Q: The target is the TauD/TfdA family dioxygenase from Verminephrobacter aporrectodeae: MKMNLGNKIDIPVWQASEGISELRAAYRKHGLVMLRNIRSKLEFLNSLSEMGGVYHHPHAEASGLTHVQVVGSSSDHAHAADRNELGLTGMALTPHSDRSSMTLPPEFLAFWIESQSCIGGASTFVDGHRLIEEMSAHEPEAVQVLTRPKSVVFKSEEGLKESSVISLEGDEFLMRFRFDRMVYLSPDVAAVMPKFNALVRQLTMMINLTSGDGYLVNNHRWLHGRTHFAGARSAYRLLMKRPHLSPI

The starting nanobody, numbered sequentially rather than by an antibody scheme, is: QVQLVESGGGLVQPGGSLRLSCVASGFTFSDDTIAIMGWFRQAPGKEREGLSRIALNDFGSTSYSDSVKGRFTISRDNAKNTVYLQMNSLKPEDTAVYYCARSRFTLRTLEDVDYWGQGTQVTVSS

Computed backbone of the complex, before any changes:
């Protein structure tokens, strides 16, 4: 079967005038929801923070929001890459998961564009469930390699995490991924990467967002990123963790 | 076509033990690294509830509901394509039909299950 999420999987849309029950129902379908008509930073925070507890980030405000304000410039690339700050530039962000170096990365990532006057900058998404289903069908040995504990080291300014690209932590699938200088791969994981990355590119869905719009994504399931842009963008990100759940 | 067949149920006195088996066909445990096997039960007039889970990858994490933790043990034998539930210190409240289940990626709720067994009756009675 073909793999175009925009053609075969209806990504739910949630309007800011709807309530939390509708947001949770939309999120439950695929772990990706398009947000529309959010008119202020406070409305974004109040509406989305009901999904889970705030997941603190060293660059976040006290509320938990991270202000992402960028004027795109080609001269920023070298400095940003060295400090894991590519998200603060207009450079493309390849598909990845956020906070991969943490013991438990946040499940919920909400993003909202306050204002923009830019060209490019489409949001990109890859469904990790679909990715692994397709890989299992054609390369089951590679999927085994991707689950090996301590086969990948994820780096950040807070430290290092030895883990795997794919894990089943308790009752849940968890994907950790980035493909840049902030990760060290064991040789057998590195050997899988050409096919893994080719499938990532094949399954990448692009969505253009405008001012007042955003998304809520399951950061354990979806890889996400952004195309290059030139111009100005002001956005906010909110990371959240789910409440503690009993097994089953 | 995936099939799950439970066995090992029956009548047991309180404090006794049973071992349930679930033989799978239509897929191979050692080949399916994202599958999760689970045991559920349903007492008369009650909703089906989850008891235990085991991931089928080589590192096979397990989890248990609070109601059975410490008394029940899930395990598997890849060579026999079988998952087990060892049930110790059985109580009358454990009387139910017990179901084997498979899911892929997550097993948090009943909606996550893609294949169910037909069930086996366990009765704990004096």
């Amino acid at each position: 079967m073909k793999m175009n999420l925009g053609n075969k999987i209806d990504i739910p849309v949630w309007q800011a005038s709807e309530g939390i029950s509708e947001l949770r129902a939309a999120y439950r379908k695929h772990g990706l929801v398009m947000l529309r008509n959010i008119r202020s930073k406070l409305e974004f925070l109040n509406s989305l923070s009901e999904m889970g507890g705030v997941y603190h980030h060293p660059h976040a405000e006290a509320s938990g929001l991270t202000h992402v304000q960028v004027v795109g410039s080609s001269s920023d690339h070298a400095h940003a890459a060295d400090r894991n700050e590519l998200g603060l530039t207009g450079m493309a962000l390849t598909p990845h998961s956020d906070r991969s170096s943490m013991t438990l990365p946040p499940e919920f990532l909400a993003f909202w564009i306050e204002s923009q006057s830019c060209i490019g900058g489409a949001s990109t998404f890859v469904d990790g469930h679909r990715l692994i289903e397709e890989m299992s069908a054609h390369e089951p040995e590679a999927v085994q390699v991707l689950t090996r504990p301590k086969s990948v080291v994820f780096k950040s300014e807070e430290g290092l995490k030895e883990s795997s690209v794919i894990s089943l932590e308790g009752d849940e699938f968890l994907m950790r991924f980035r493909f840049d200088r902030m990760v060290y791969l064991s040789p057998d994981v590195a050997a899988v990467m050409p096919k893994f990355n080719a499938l990532v590119r094949q399954l990448t869905m692009m969505i253009n967002l405008t001012s007042g719009d955003g998304y809520l994504v399951n950061n354990h399931r979806w890889l996400h990123g952004r195309t290059h842009f030139a111009g100005a963008r002001s956005a906010y990100r909110l990371l959240m963790k789910r409440p503690h759940l009993s097994p089953i | 076509q995936v099939q799950l067949v439970e066995s090992g149920g029956g009548l047991v006195q309180p404090g006794g033990s049973l071992r349930l088996s679930c033989v799978a066909s239509g897929f191979t445990f050692s080949d399916d690294t994202i599958a999760i096997m689970g045991w559920f039960r349903q007492a008369p007039g009650k909703e089906r509830e989850g008891l235990s889970r085991i991931a089928l990858n080589d590192f096979g994490s397990t989890s248990y509901s609070d109601s059975v933790k410490g008394r029940f043990t899930i395990s598997r034998d890849n060579a026999k394509n079988t998952v087990y539930l060892q049930m110790n210190s059985l109580k009358p409240e454990d009387t139910a039909v017990y179901y084997c289940a498979r899911s892929r990626f997550t097993l948090r709720t009943l909606e996550d299950v893609d294949y169910w067994g037909q069930g086996t009756q366990v009765t704990v009675s004096s």

A: All structures and binding effects discussed here are computed predictions, not laboratory measurements.

Q: If the binder adopts T106->H in CDR3, is it worth keeping?

A: No, predicted binding declines. T106 only grazes the target's D171 and E172. With histidine the binder cannot be placed reliably, so the contacts leave the cause open.

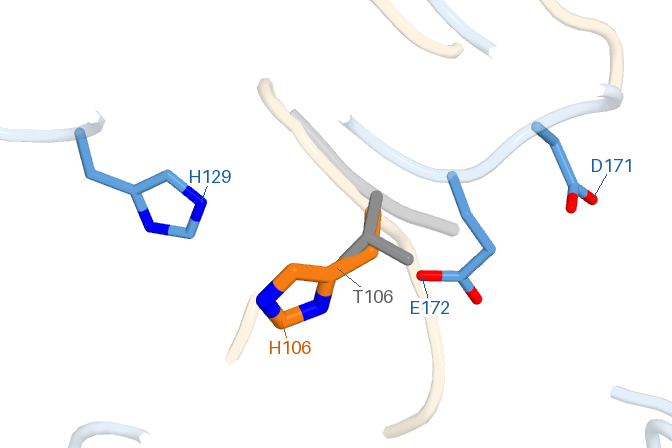
T106->H, with the old side chain in gray, the new one in orange, and target residues H129, D171 and E172 in blue. Here and below, any dashes link polar atoms that lie close in one sampled model; a bond that most other predictions lack is treated as absent in the text.

Q: Is F105->G, next door, likely to make the binder stickier?

A: No, it is predicted to be far less sticky. F105 rests against the target's H129, I132, E133 and F173, and forms a backbone-to-backbone hydrogen bond with F173. The variant has no dependable pose. Glycine removes the ring and may also loosen the backbone that makes this bond.

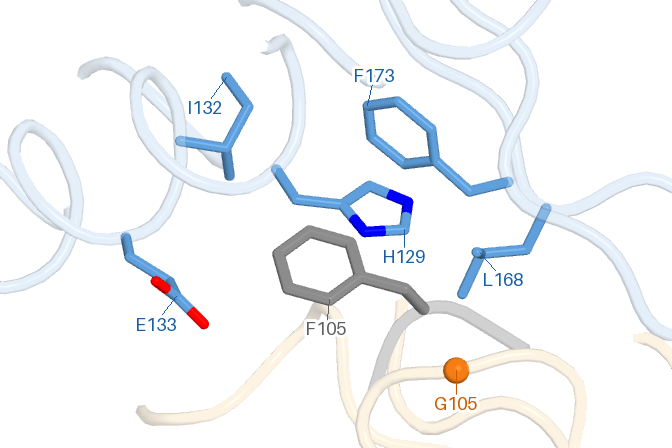
F105->G laid onto the template's pose, near target residues H129, I132, E133 and F173.

Q: Does F105->Y favour binding or disfavour it?

A: The prediction disfavours it. Tyrosine keeps the ring, yet no trustworthy binding arrangement emerges. Its added hydroxyl may be a poor match for the partly nonpolar patch around the target's I132 and F173.

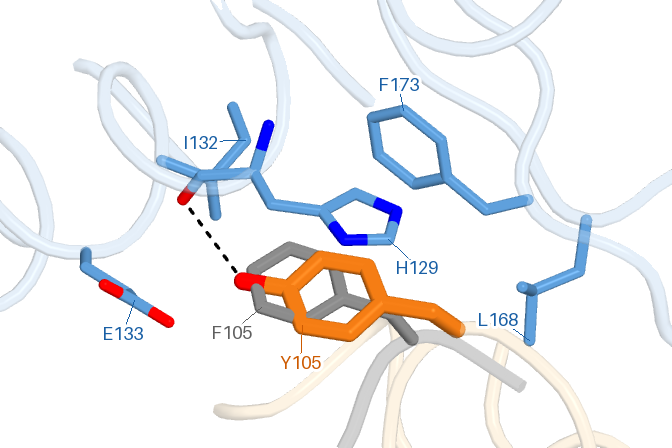
F105->Y beside target residues H129, I132, E133 and F173.

Q: Should I expect R53->Y + F105->S to boost binding?

A: No, expect a large decline. R53, in CDR2, forms a salt bridge with the target's D171 and touches its P247 and I248. The variant, whose pose is uncertain, gives up both that positive charge and the ring at 105, so the blame cannot be divided.

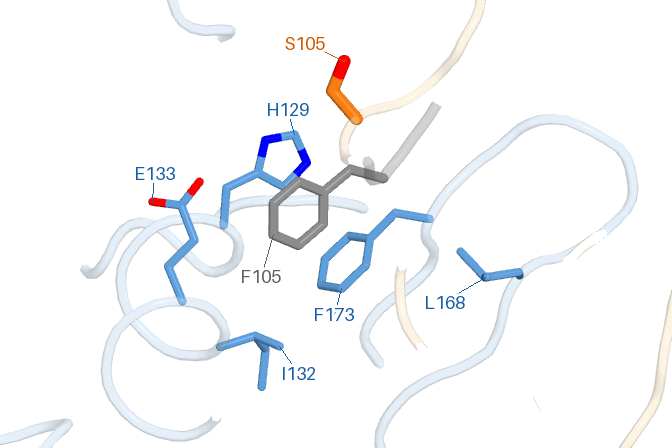
F105->S laid onto the template's pose, near target residues H129, I132, E133 and F173.

Q: Would F59->G in CDR2 be worth keeping?

A: Yes, predicted binding improves, and this variant replaces the starting design as the template. F59 lies against the target's R148 and P149, whereas glycine makes no lasting contact. Elsewhere, binder N57 reaches target L168 and binder T106 hydrogen-bonds to target E172, while binder T33 leaves target Q144. Removing the ring may let the loops settle more favourably.

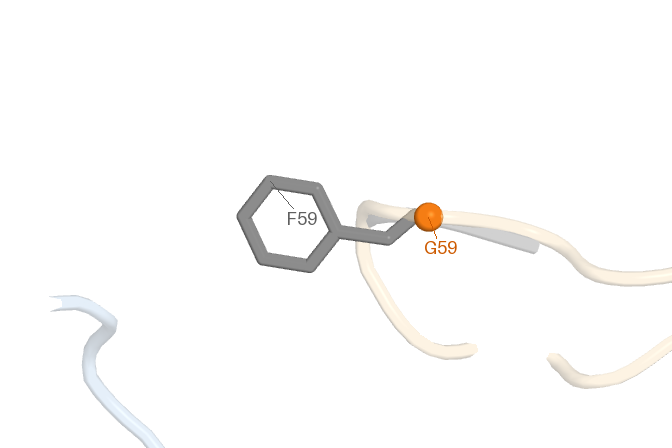
F59->G, with the old binder laid onto the new pose and no target residue close enough to draw.

Q: Is T33->I in CDR1 likely to make the binder stickier?

A: Yes, it is predicted to be stickier, and it joins the template. T33 hydrogen-bonds to the target's T147, while isoleucine nestles against both Q144 and T147, suggesting that nonpolar bulk serves better here. The binder's I34, I36 and N57 also gain contact with target F173, although N57 leaves target L168 and binder F105 loses some packing.

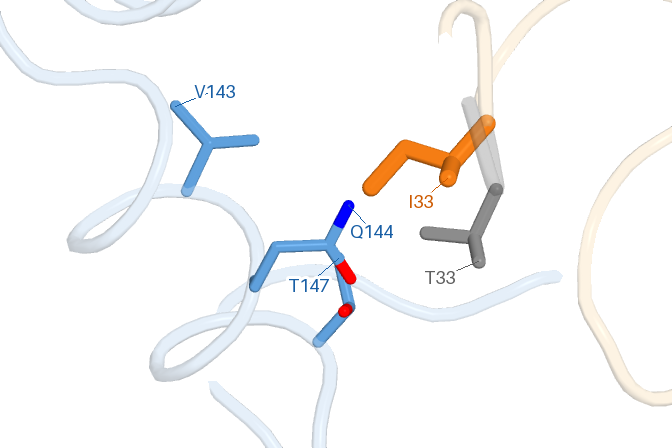
T33->I beside target residues V143, Q144 and T147.

Q: Does I34->F + T106->S favour binding or disfavour it?

A: It favours predicted binding, and both mutations carry forward. In CDR1, I34 touches only the target's F173, but phenylalanine spans I132, I166, L168 and F173, a hydrophobic patch well suited to a ring. Serine loses the hydrogen bond from T106 to target E172, while binder R53 gains a salt bridge to that glutamate. Better coverage of the patch is a plausible cause, but neither mutation is assessed alone.

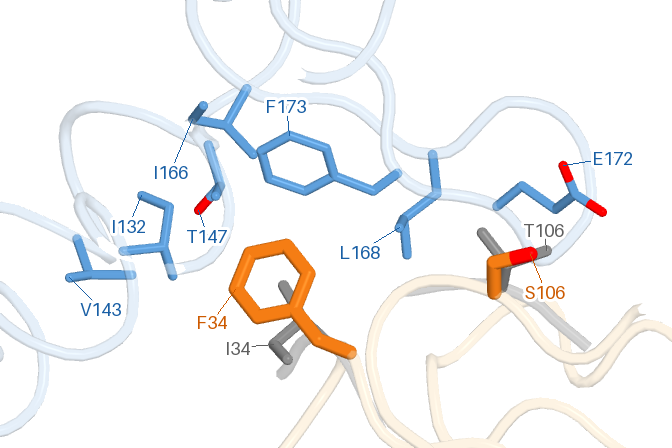
I34->F + T106->S among target residues I132, I166, L168, E172 and F173.

Q: Should I expect F105->H to boost binding?

A: No, expect a decline. In this template F105 contacts the target's H129, I132, E133 and F173. Histidine keeps H129, F173 and the backbone bond, and it hydrogen-bonds to E133, but it loses I132. The new polar bond apparently does not repay the lost hydrophobic contact.

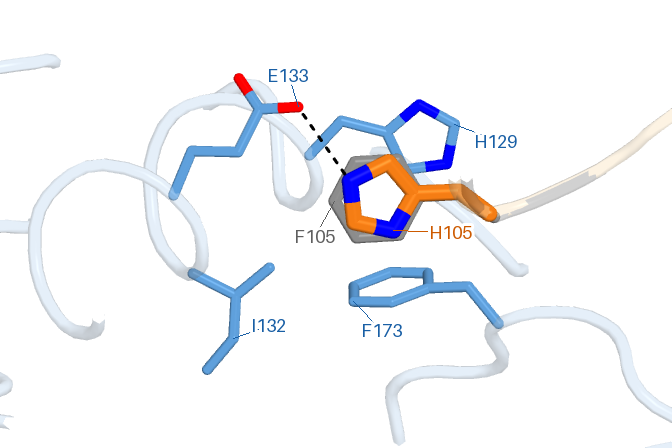
F105->H beside target residues H129, I132, E133 and F173.

Q: If A55->V + N57->R is adopted in CDR2, is it worth keeping?

A: Not especially; predicted binding barely changes, so the template stays. Valine touches the target's D171 just as alanine does. Arginine preserves the contact of N57 with target L168 and adds a salt bridge to D171. That bridge may only offset the cost of pinning down a flexible, well-hydrated side chain, or the two mutations may cancel.

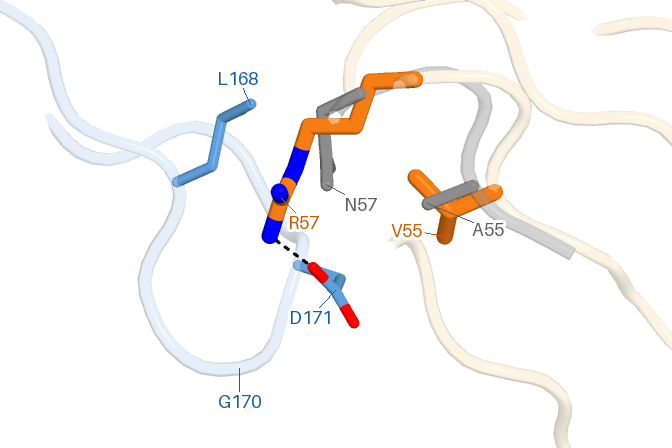
A55->V + N57->R beside target residues L168, G170 and D171.

Q: Is S106->M likely to make the binder stickier?

A: Yes, the prediction is a stickier binder, and M106 enters the template. Serine only brushes the target's E172, whereas methionine lies against both H129 and E172. A long, flexible chain probably adapts to this surface in a way the rigid histidine ring may not, although that variant uses an earlier template.

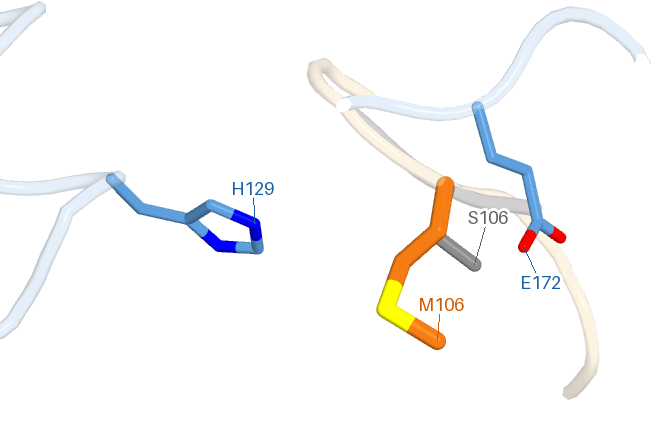
S106->M beside target residues H129 and E172.

Q: Does R108->G in CDR3 favour binding or disfavour it?

A: It strongly disfavours predicted binding. R108 forms salt bridges with the target's E107 and E172, while glycine manages only a glancing contact with target I248. Pairing with those acids seems to outweigh any repulsion from the target's nearby R242.

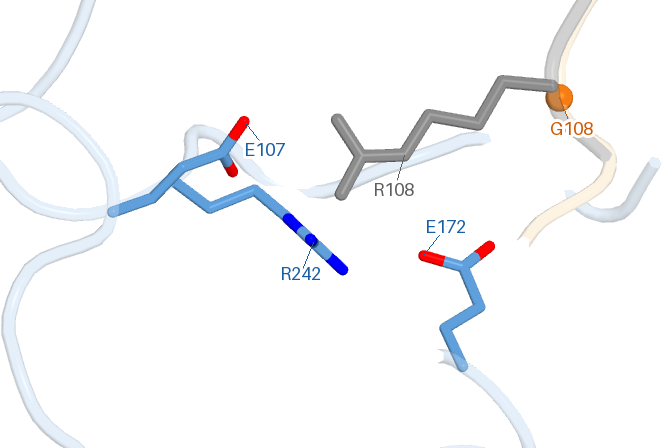
R108->G beside target residues E107, E172 and R242.

Q: Should I expect a boost from F34->L + E111->R?

A: No, expect binding to fall sharply. Leucine holds on to the target's I166 and L168 but misses I132 and F173. In CDR3, E111 skims the target's A25, R28 and K29, and arginine there brings a like charge close to R28. The binder also loses the R53 salt bridge to target E172 and some CDR2 hydrogen bonds to target D171. Both poorer packing and repulsion could contribute.

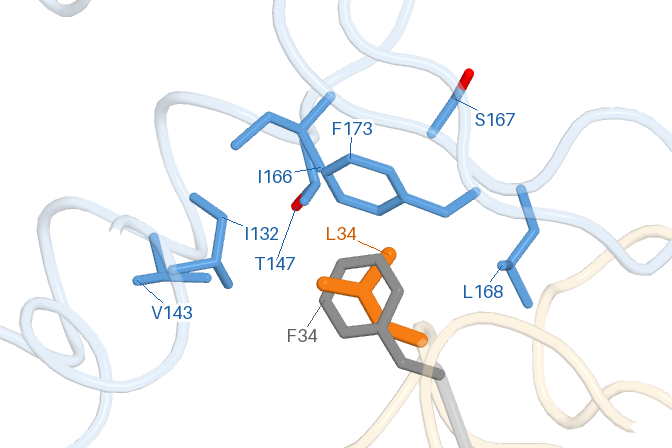
F34->L among target residues I132, I166, L168 and F173.

Q: Would R53->V + F105->Y be worth adopting?

A: No, predicted binding declines steeply. Valine still touches the target's I248 but cannot form the salt bridge to E172. Tyrosine keeps the backbone bond and the packing with target H129 and F173, yet loses I132 and E133. The binder's N57 and S61 also lose their hydrogen bonds to target D171. Tyrosine alone is unfavourable in the starting design, but the share due to valine is unknown.

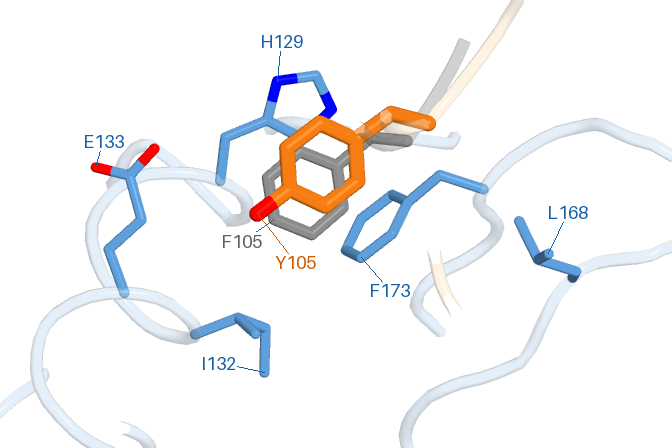
F105->Y beside target residues H129, I132, E133 and F173.

Q: Is V113->K in CDR3 likely to make the binder stickier?

A: No, it is predicted to be less sticky. Neither valine nor lysine stays in touch with the target, so the contacts do not explain this. An indirect effect on the shape of CDR3 is possible.

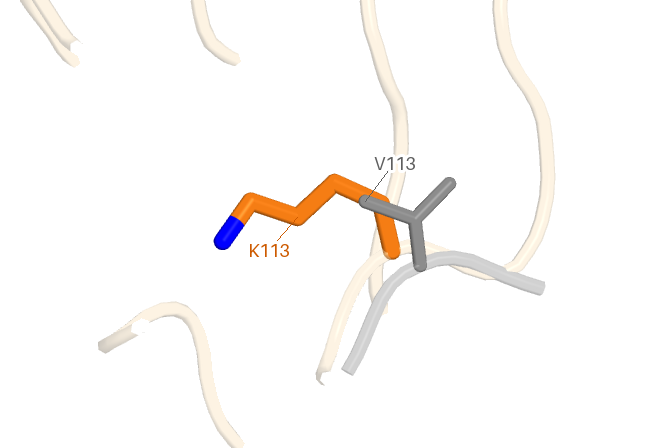
V113->K, with no target residue close enough to draw.

Q: Which design comes out best overall?

A: The current template, which carries T33->I + I34->F + F59->G + T106->M and is predicted to bind far better than the start: QVQLVESGGGLVQPGGSLRLSCVASGFTFSDDIFAIMGWFRQAPGKEREGLSRIALNDGGSTSYSDSVKGRFTISRDNAKNTVYLQMNSLKPEDTAVYYCARSRFMLRTLEDVDYWGQGTQVTVSS

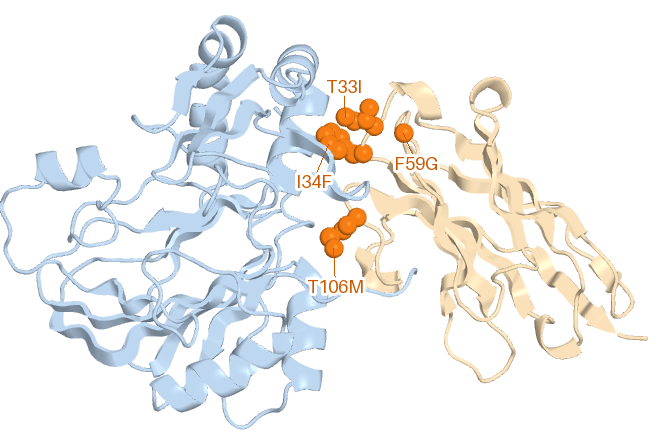
The whole final complex, with the target in pale blue, the binder in pale orange, and side chains that differ from the start as orange spheres.

Q: What does this target want from a binder?

A: The predictions favour two phenylalanines around the target's I132 and F173. Binder F34 extends over target I166 and L168, while binder F105 reaches the helical residues H129 and E133 and bonds to the backbone of F173. Nearby, they favour nonpolar packing from isoleucine at binder position 33 and methionine at 106, with glycine preferred to a bulky ring at 59.

They also favour charged and polar partners for the target's acids. Binder R108 pairs with E107 and E172, binder R53 pairs with E172, and the binder's N57 and S61 hydrogen-bond to D171. The case for R108 is firmer than for R53, which changes only alongside another mutation, and an extra salt bridge from position 57 brings no evident gain when paired with V55.

The predictions argue against glycine, histidine or tyrosine at binder position 105, histidine at 106, glycine at 108 and lysine at 113. With less certainty, because the evidence comes from paired mutations, they also discourage shrinking F34, removing the charge of R53, or placing a positive charge at 111 beside the target's R28.